Biochemist: A tryptophan sits among the hydrophobic side chains of this site, on a type II toxin-antitoxin system PemK/MazF family toxin from Sphingomonadales.

The target sequence is MTVFEPGAIVHAPFPHVERAVIVRRPALILATFDTQDTGIGPLAWALMITNAARPAWRGDVLIPDAESIGLLIPSKVRTAKVTTIATGDAIRIGRLDGRVWTEVRSIVLDALDIC

Our starting minibinder is MSKYTKDIVELLNLLTEILDGEVSEEDVEKLIEAFFKAKGMSKEDQEKYKELVLKIFFKQKKFTKKVLKKLQ

Modelled complex:
């Protein structure tokens, strides 16, 4: 039921493997995909959004004015950290567009063809 | 509608966090099987969802590899 467009920013629950807790984290939606006859889903590939102050990785893309799009702190997209989420429990909080979204897409476009 | 969606996502996140670098399909299968047995899934469900998890997990690794190559 819940489908998000590419470029949407969501809060989604992430289980903490070592602790029996759920942590809600922002993520940037890249693509929703269908598991067809398995009944699993809906699922999406997403890039993690993290605190801009964390040590830089190659491919990190800063989000200017993160608060204007619903993020609580200065934030960046970590293009080297793709994950799978269930969109049924995700809540849309905003979207990337313009220069920032174009930059992220330029980094990940060829990798999306695998989908 | 499968009640196992949350478990599949949990497993994918676990595999992504603990399996770094080159991994064999056989080793990934063993971890998947252990996880599904711990959840008490039927053997029919285990086989169906093992195939799905393997497909998604290795696609994710391929995605990451392509991104890292682009960033070189």
């Amino acid at each position: 039921m819940t489908v998000f467009e590419p470029g949407a920013i969501v809060h989604a629950p992430f289980p903490h493997v070592e602790r029996a807790v759920i942590v809600r984290r922002p993520a940037l939606i890249l693509a929703t995909f269908d598991t067809q006859d398995t009944g699993i889903g809906p699922l999406a590939w997403a890039l993690m959004i993290t605190n801009a102050a964390r040590p830089a990785w190659r491919g990190d893309v800063l989000i200017p004015d993160a608060e204007s799009i619903g993020l609580l702190i200065p934030s960046k997209v970590r293009t080297a950290k793709v994950t799978t989420i269930a969109t049924g429990d995700a809540i849309r909080i905003g979207r990337l567009d313009g220069r920032v979204w174009t930059e992220v897409r330029s980094i990940v476009l060829d990798a999306l063809d695998i989908c | 509608m499968s009640k196992y969606t949350k478990d599949i996502v949990e497993l994918l996140n676990l595999l992504t966090e603990i399996l770094d670098g080159e991994v064999s399909e056989e080793d990934v299968e063993k971890l998947i099987e252990a996880f599904f047995k711990a959840k008490g899934m039927s053997k029919e469900d285990q086989e169906k969802y093992k195939e799905l998890v393997l497909k998604i997990f290795f696609k994710q690794k391929k995605f990451t590899k392509k991104v890292l190559k682009k960033l070189q």

How do they meet?

Structural biologist: The binder's first and third helices form the interface, with its Phe63 against that tryptophan, target Trp45. Every structure and binding outcome here is computed, not measured.

Biochemist: Any binding benefit from V67A?

Structural biologist: None; it's a large predicted liability. Binder Val67 rests on target Thr79 and Val108, and with alanine no reliable complex emerges. A lone methyl probably leaves that space underfilled.

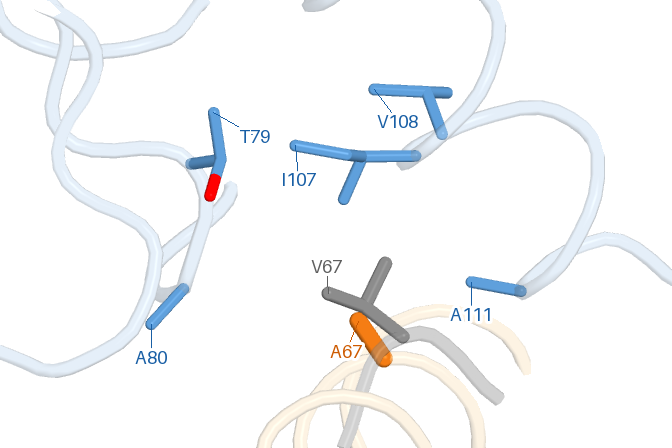
V67A near target Thr79 and Val108, with the old side chain gray, the new one orange and target residues blue. These views use one predicted model apiece and draw its polar contacts as dashes; the discussion ignores those that don't recur across predictions.

Biochemist: I'm tempted to drop E17D from the panel. Would I miss a better binder?

Structural biologist: No, drop it; predicted binding declines. Binder Glu17 lies against target Val17. The shorter aspartate trades that for a salt bridge with target Lys81, apparently a poor exchange.

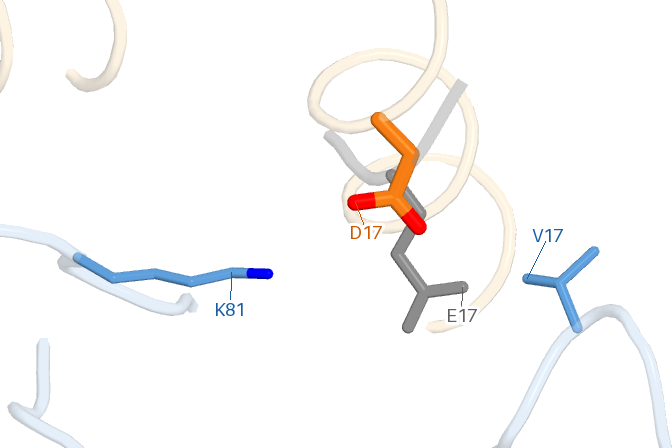
E17D with target Val17 and Lys81.

Biochemist: Classify the effect of E17R on binding: increased, decreased or unchanged.

Structural biologist: Increased, by prediction. Arginine contacts target Ala20 instead of Val17, so its reach along that loop may help, although binder Asn13 loses a hydrogen bond to target Thr83. This candidate becomes the working design.

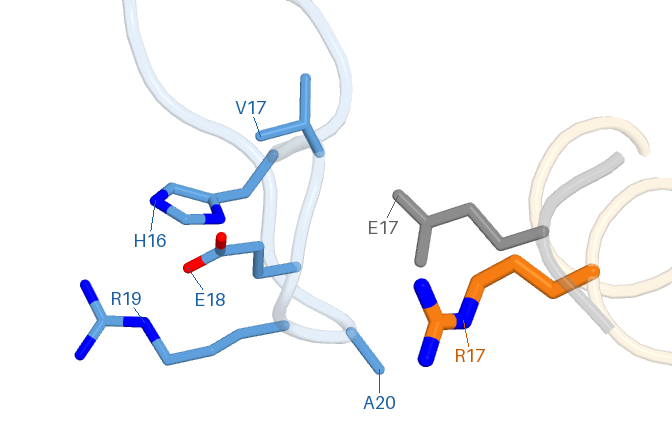
E17R beside the target stretch from His16 to Ala20.

Biochemist: Does R17N bring any benefit?

Structural biologist: No, it's a predicted liability. Asparagine gives up target Ala20 and only grazes Val17. Like aspartate, it may be too short, so Arg17 stays.

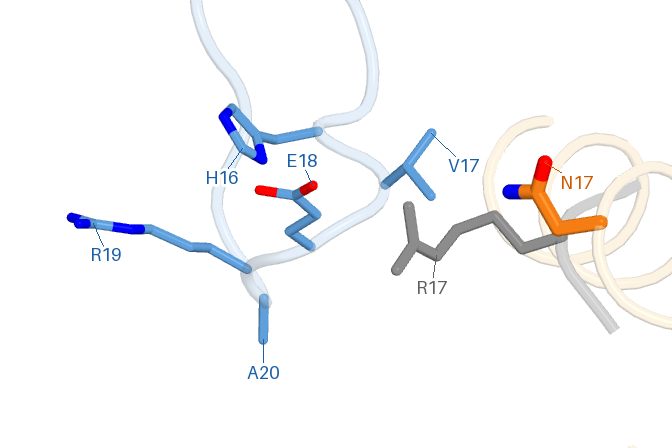
R17N with target Val17 and Ala20.

Biochemist: Would skipping T64N mean missing a better binder?

Structural biologist: No, it's expected to bind about the same. Binder Thr64, on the third helix, skims target Ala80, Lys81 and Val82. Asparagine leans on Lys81 and hydrogen-bonds to the Val82 backbone without evident gain, so threonine remains.

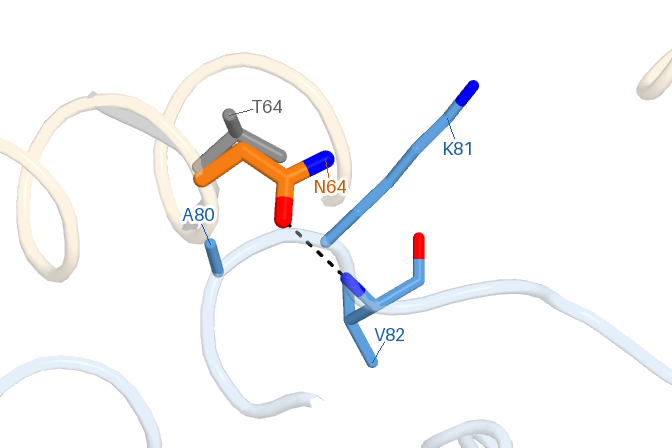
T64N near target Ala80, Lys81 and Val82.

Biochemist: How would you classify L12G+Y49F?

Structural biologist: Predicted binding is sharply decreased. Binder Leu12 covers target Thr84, whereas glycine has no lasting contact and may loosen the first helix. Phenylalanine at 49 keeps tyrosine's contact with target Ile40 but loses Thr38. I can't separate their effects.

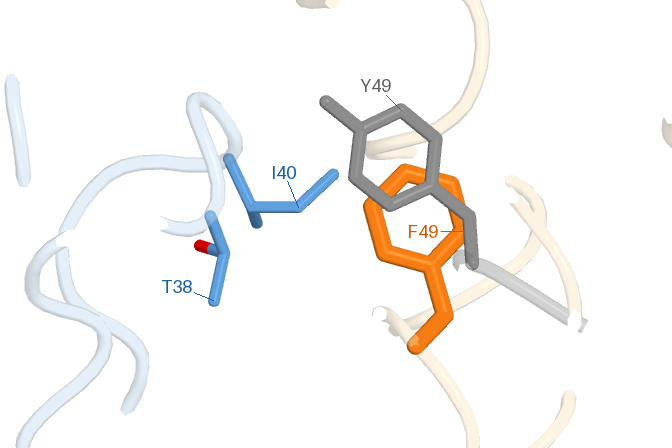
Y49F with target Thr38 and Ile40.

Biochemist: Any gain from M1Q+N13Q?

Structural biologist: Yes, a predicted benefit. Binder Met1 rests on target Gly41, and glutamine hydrogen-bonds to that backbone instead. At binder position 13, asparagine touches target Pro15; the longer glutamine adds Phe14 and a hydrogen bond to the Thr84 backbone. Either mutation could be responsible, and both join the working design.

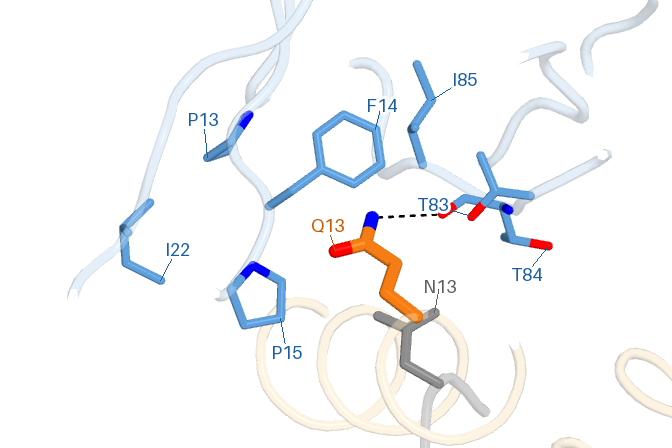
N13Q among target Phe14, Pro15 and Thr84.

Biochemist: Would I lose anything by dropping K59P+F63L?

Structural biologist: No, modelled binding falls steeply. Binder Phe63 fills a hydrophobic pocket of target Leu30, Trp45, Leu47, Val82, Val108, Ala111 and Leu112. Leucine no longer reaches Leu30, Leu47 or Ala111. Proline still touches Trp45, as binder Lys59 does, but may distort the third helix, so either could hurt.

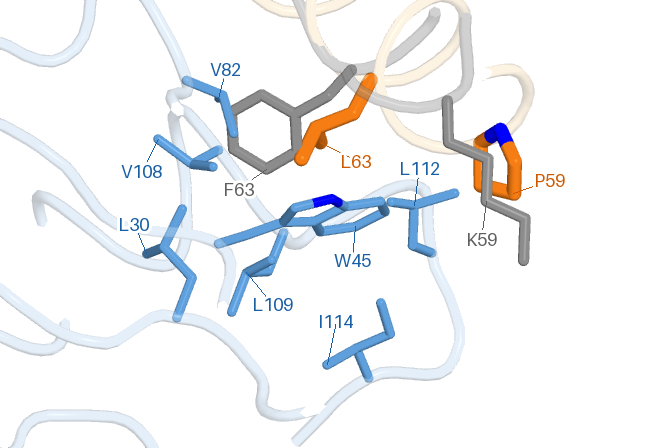
K59P and F63L near target Leu30, Trp45, Val108 and Leu112.

Biochemist: Increased, decreased or unchanged for K6R+L68Q?

Structural biologist: Essentially unchanged in the prediction. Arginine preserves binder Lys6's salt bridge to target Asp89. Binder Leu68 only brushes target Ala80, so glutamine's lack of a stable contact probably costs little. Neither is adopted.

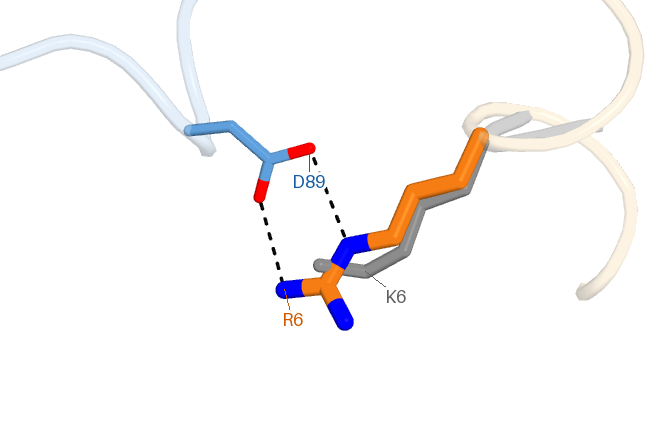
K6R with target Asp89.

Biochemist: Is there a benefit from L14F+F63R?

Structural biologist: None; the predicted loss is large, with no dependable pose. Binder Leu14 ordinarily touches target Pro15, and phenylalanine adds bulk there. I suspect the charge introduced into Phe63's greasy pocket more, but this pair can't establish that.

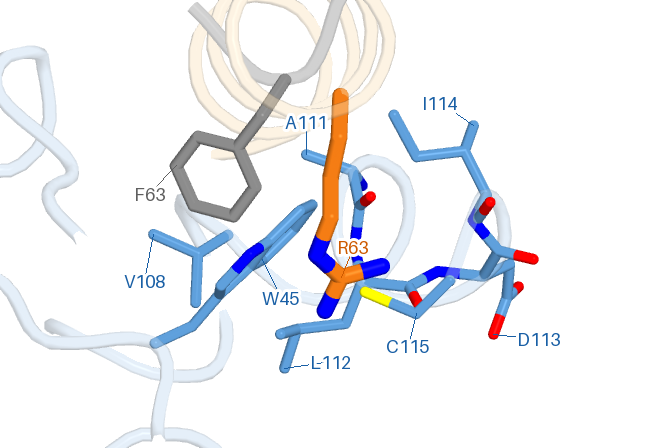
F63R laid onto the earlier design's pose, near target Trp45, Val108 and Leu112.

Biochemist: Can Q13E+I56L leave the panel?

Structural biologist: Yes, predicted binding declines. Glutamate at 13 keeps target Pro15 and gains Val17, but loses Phe14 and the Thr84 backbone bond. Lacking glutamine's amide, it cannot donate to a carbonyl, which may matter. Leucine at 56 meets target Phe33 as isoleucine does, though it could still contribute.

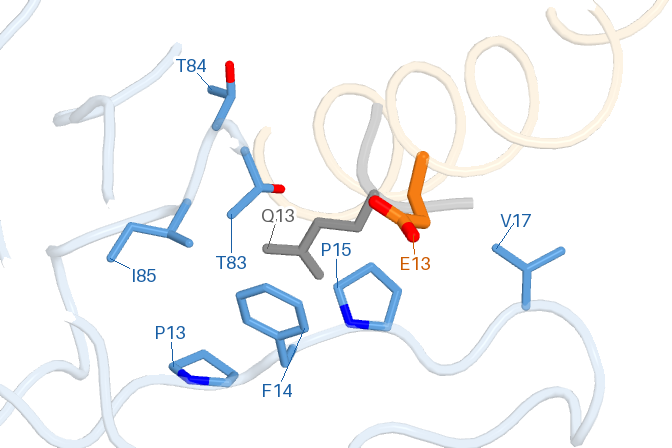
Q13E among target Phe14, Pro15, Val17 and Thr84.

Biochemist: Classify T5W+K59D.

Structural biologist: Greatly decreased, by prediction, and no trustworthy complex forms. Binder Thr5 sits against target Gly41 and hydrogen-bonds to its backbone, where tryptophan may not fit. Aspartate at 59 lacks the long chain that lysine lays on target Trp45. Either could explain it.

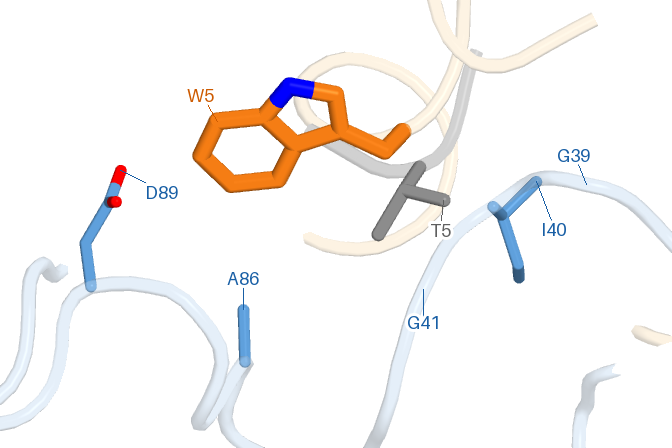
T5W near target Gly39, Ile40 and Gly41.

Biochemist: Does Q72E help binding?

Structural biologist: No predicted benefit, no harm. The binder's terminal residue hardly reaches target Arg58 in either form, so the new charge finds no real partner. Gln72 stays.

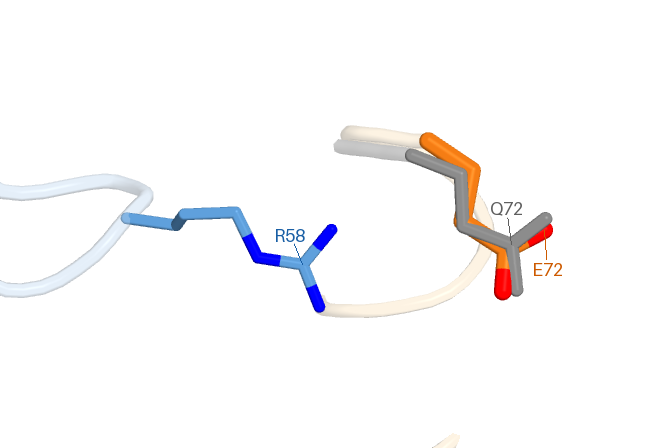
Q72E with target Arg58.

Biochemist: Would omitting S2N+V67L cost me a better binder?

Structural biologist: No, expected binding drops heavily. Asparagine at 2 keeps serine's packing on target Gly39 and Ile40, but the hydrogen bond moves from the Gly39 backbone to that of Thr38. Leucine at 67 keeps target Val108 and swaps Thr79 for Ile107, while binder Phe63 loses target Leu47. Together with the alanine result, this suggests a fit tailored to valine, though S2N clouds the comparison.

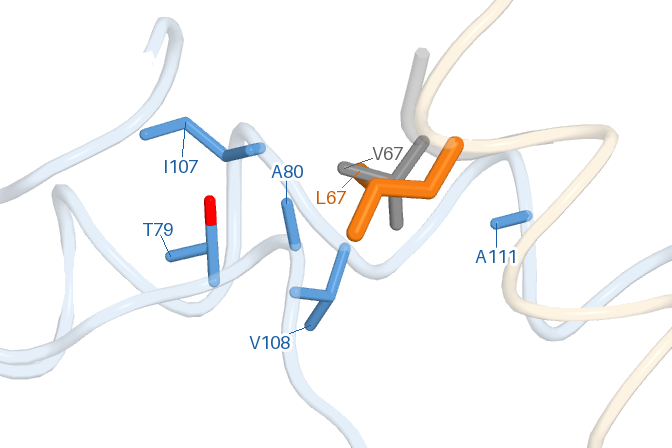
V67L among target Thr79, Ile107 and Val108.

Biochemist: Which way does Q1E+Y49F move binding?

Structural biologist: Down, in the prediction. Glutamate at 1 touches target Gly41 but loses glutamine's hydrogen bond to its backbone. Phenylalanine at 49 retains target Ile40. Both candidates containing Y49F fare worse, but neither isolates it.

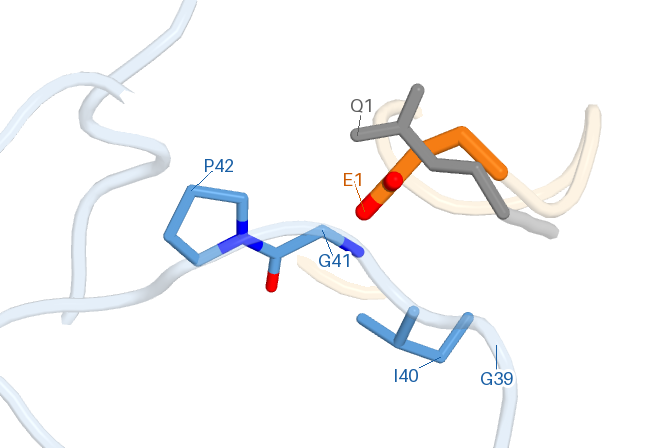
Q1E near target Ile40 and Gly41.

Biochemist: Any benefit from Y49E?

Structural biologist: None; it's a severe predicted liability, leaving no credible pose. Binder Tyr49 covers target Ile40, and a carboxylate is presumably a poor substitute for a ring against that nonpolar side chain.

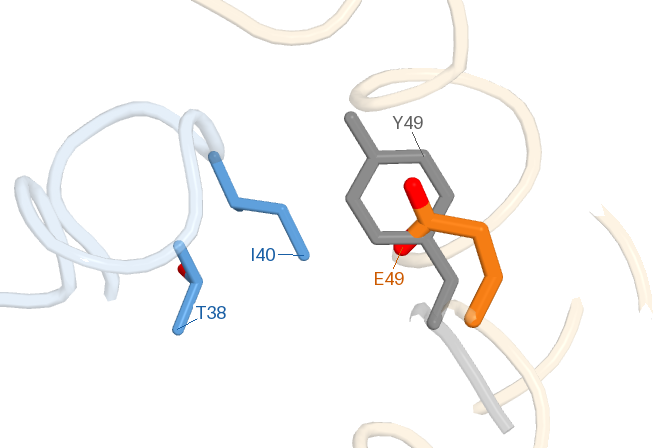
Y49E with target Thr38 and Ile40.

Biochemist: I'm tempted to drop Y4D+E10Y. Would I miss a better binder?

Structural biologist: Yes, keep it; it's predicted to bind better. Binder position 4 only skims target Ile40, before and after. Binder Glu10 scarcely reaches target Pro15, whereas tyrosine packs against Pro15 and Ile22. That added nonpolar contact is a plausible cause, though binder Gln1 also shifts onto target Ala86, Gly88 and Asp89, and Y4D may contribute. Both enter the working design.

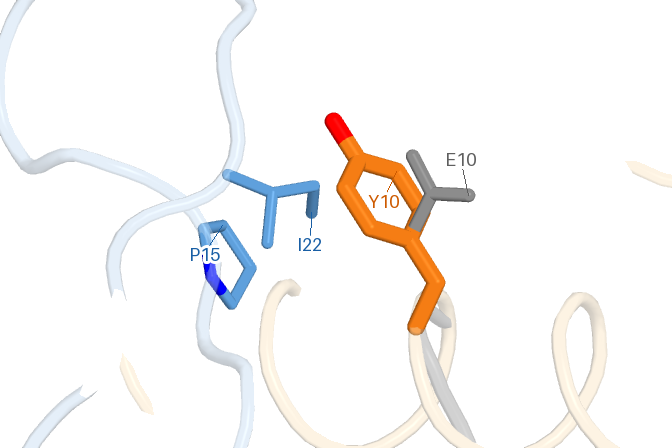
E10Y with target Pro15 and Ile22.

Biochemist: Which design comes out best overall?

Structural biologist: That one, carrying M1Q+Y4D+E10Y+N13Q+E17R. Its modelled interface is confident, and its predicted binding is far better than the start's.

Its sequence is QSKDTKDIVYLLQLLTRILDGEVSEEDVEKLIEAFFKAKGMSKEDQEKYKELVLKIFFKQKKFTKKVLKKLQ

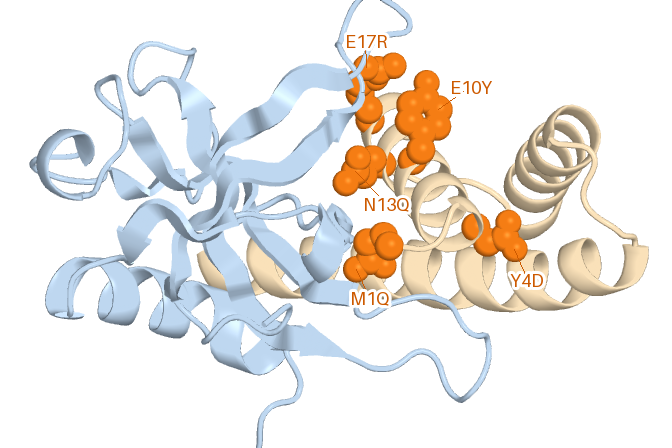
The whole final complex, with the target pale blue, the binder pale orange and side chains that differ from the start as orange spheres.

Biochemist: So what does this target want from a binder?

Structural biologist: The predictions favor a hydrophobic anchor on the binder's third helix: aromatic Phe63 in the target's Trp45 pocket, compact Val67 against target Thr79 and Val108, and Tyr49's ring over target Ile40.

On the first helix, they favor a long side chain at 17, with arginine ending up hydrogen-bonded to the backbone of target Pro15 and His16. With less certainty, since these mutations come in pairs, they favor Tyr10 over target Pro15, Gln13 bonding to the target's Thr84 backbone, Leu12 covering that threonine, and small Thr5 beside target Gly41. Lysine or arginine at 6 can pair with target Asp89, while binder positions 64, 68 and 72 tolerate the swaps considered.

They argue against shrinking Val67, shortening residue 17 or putting an acid at 49, and more tentatively against charge in the Phe63 pocket or proline and glycine within the contacting helices.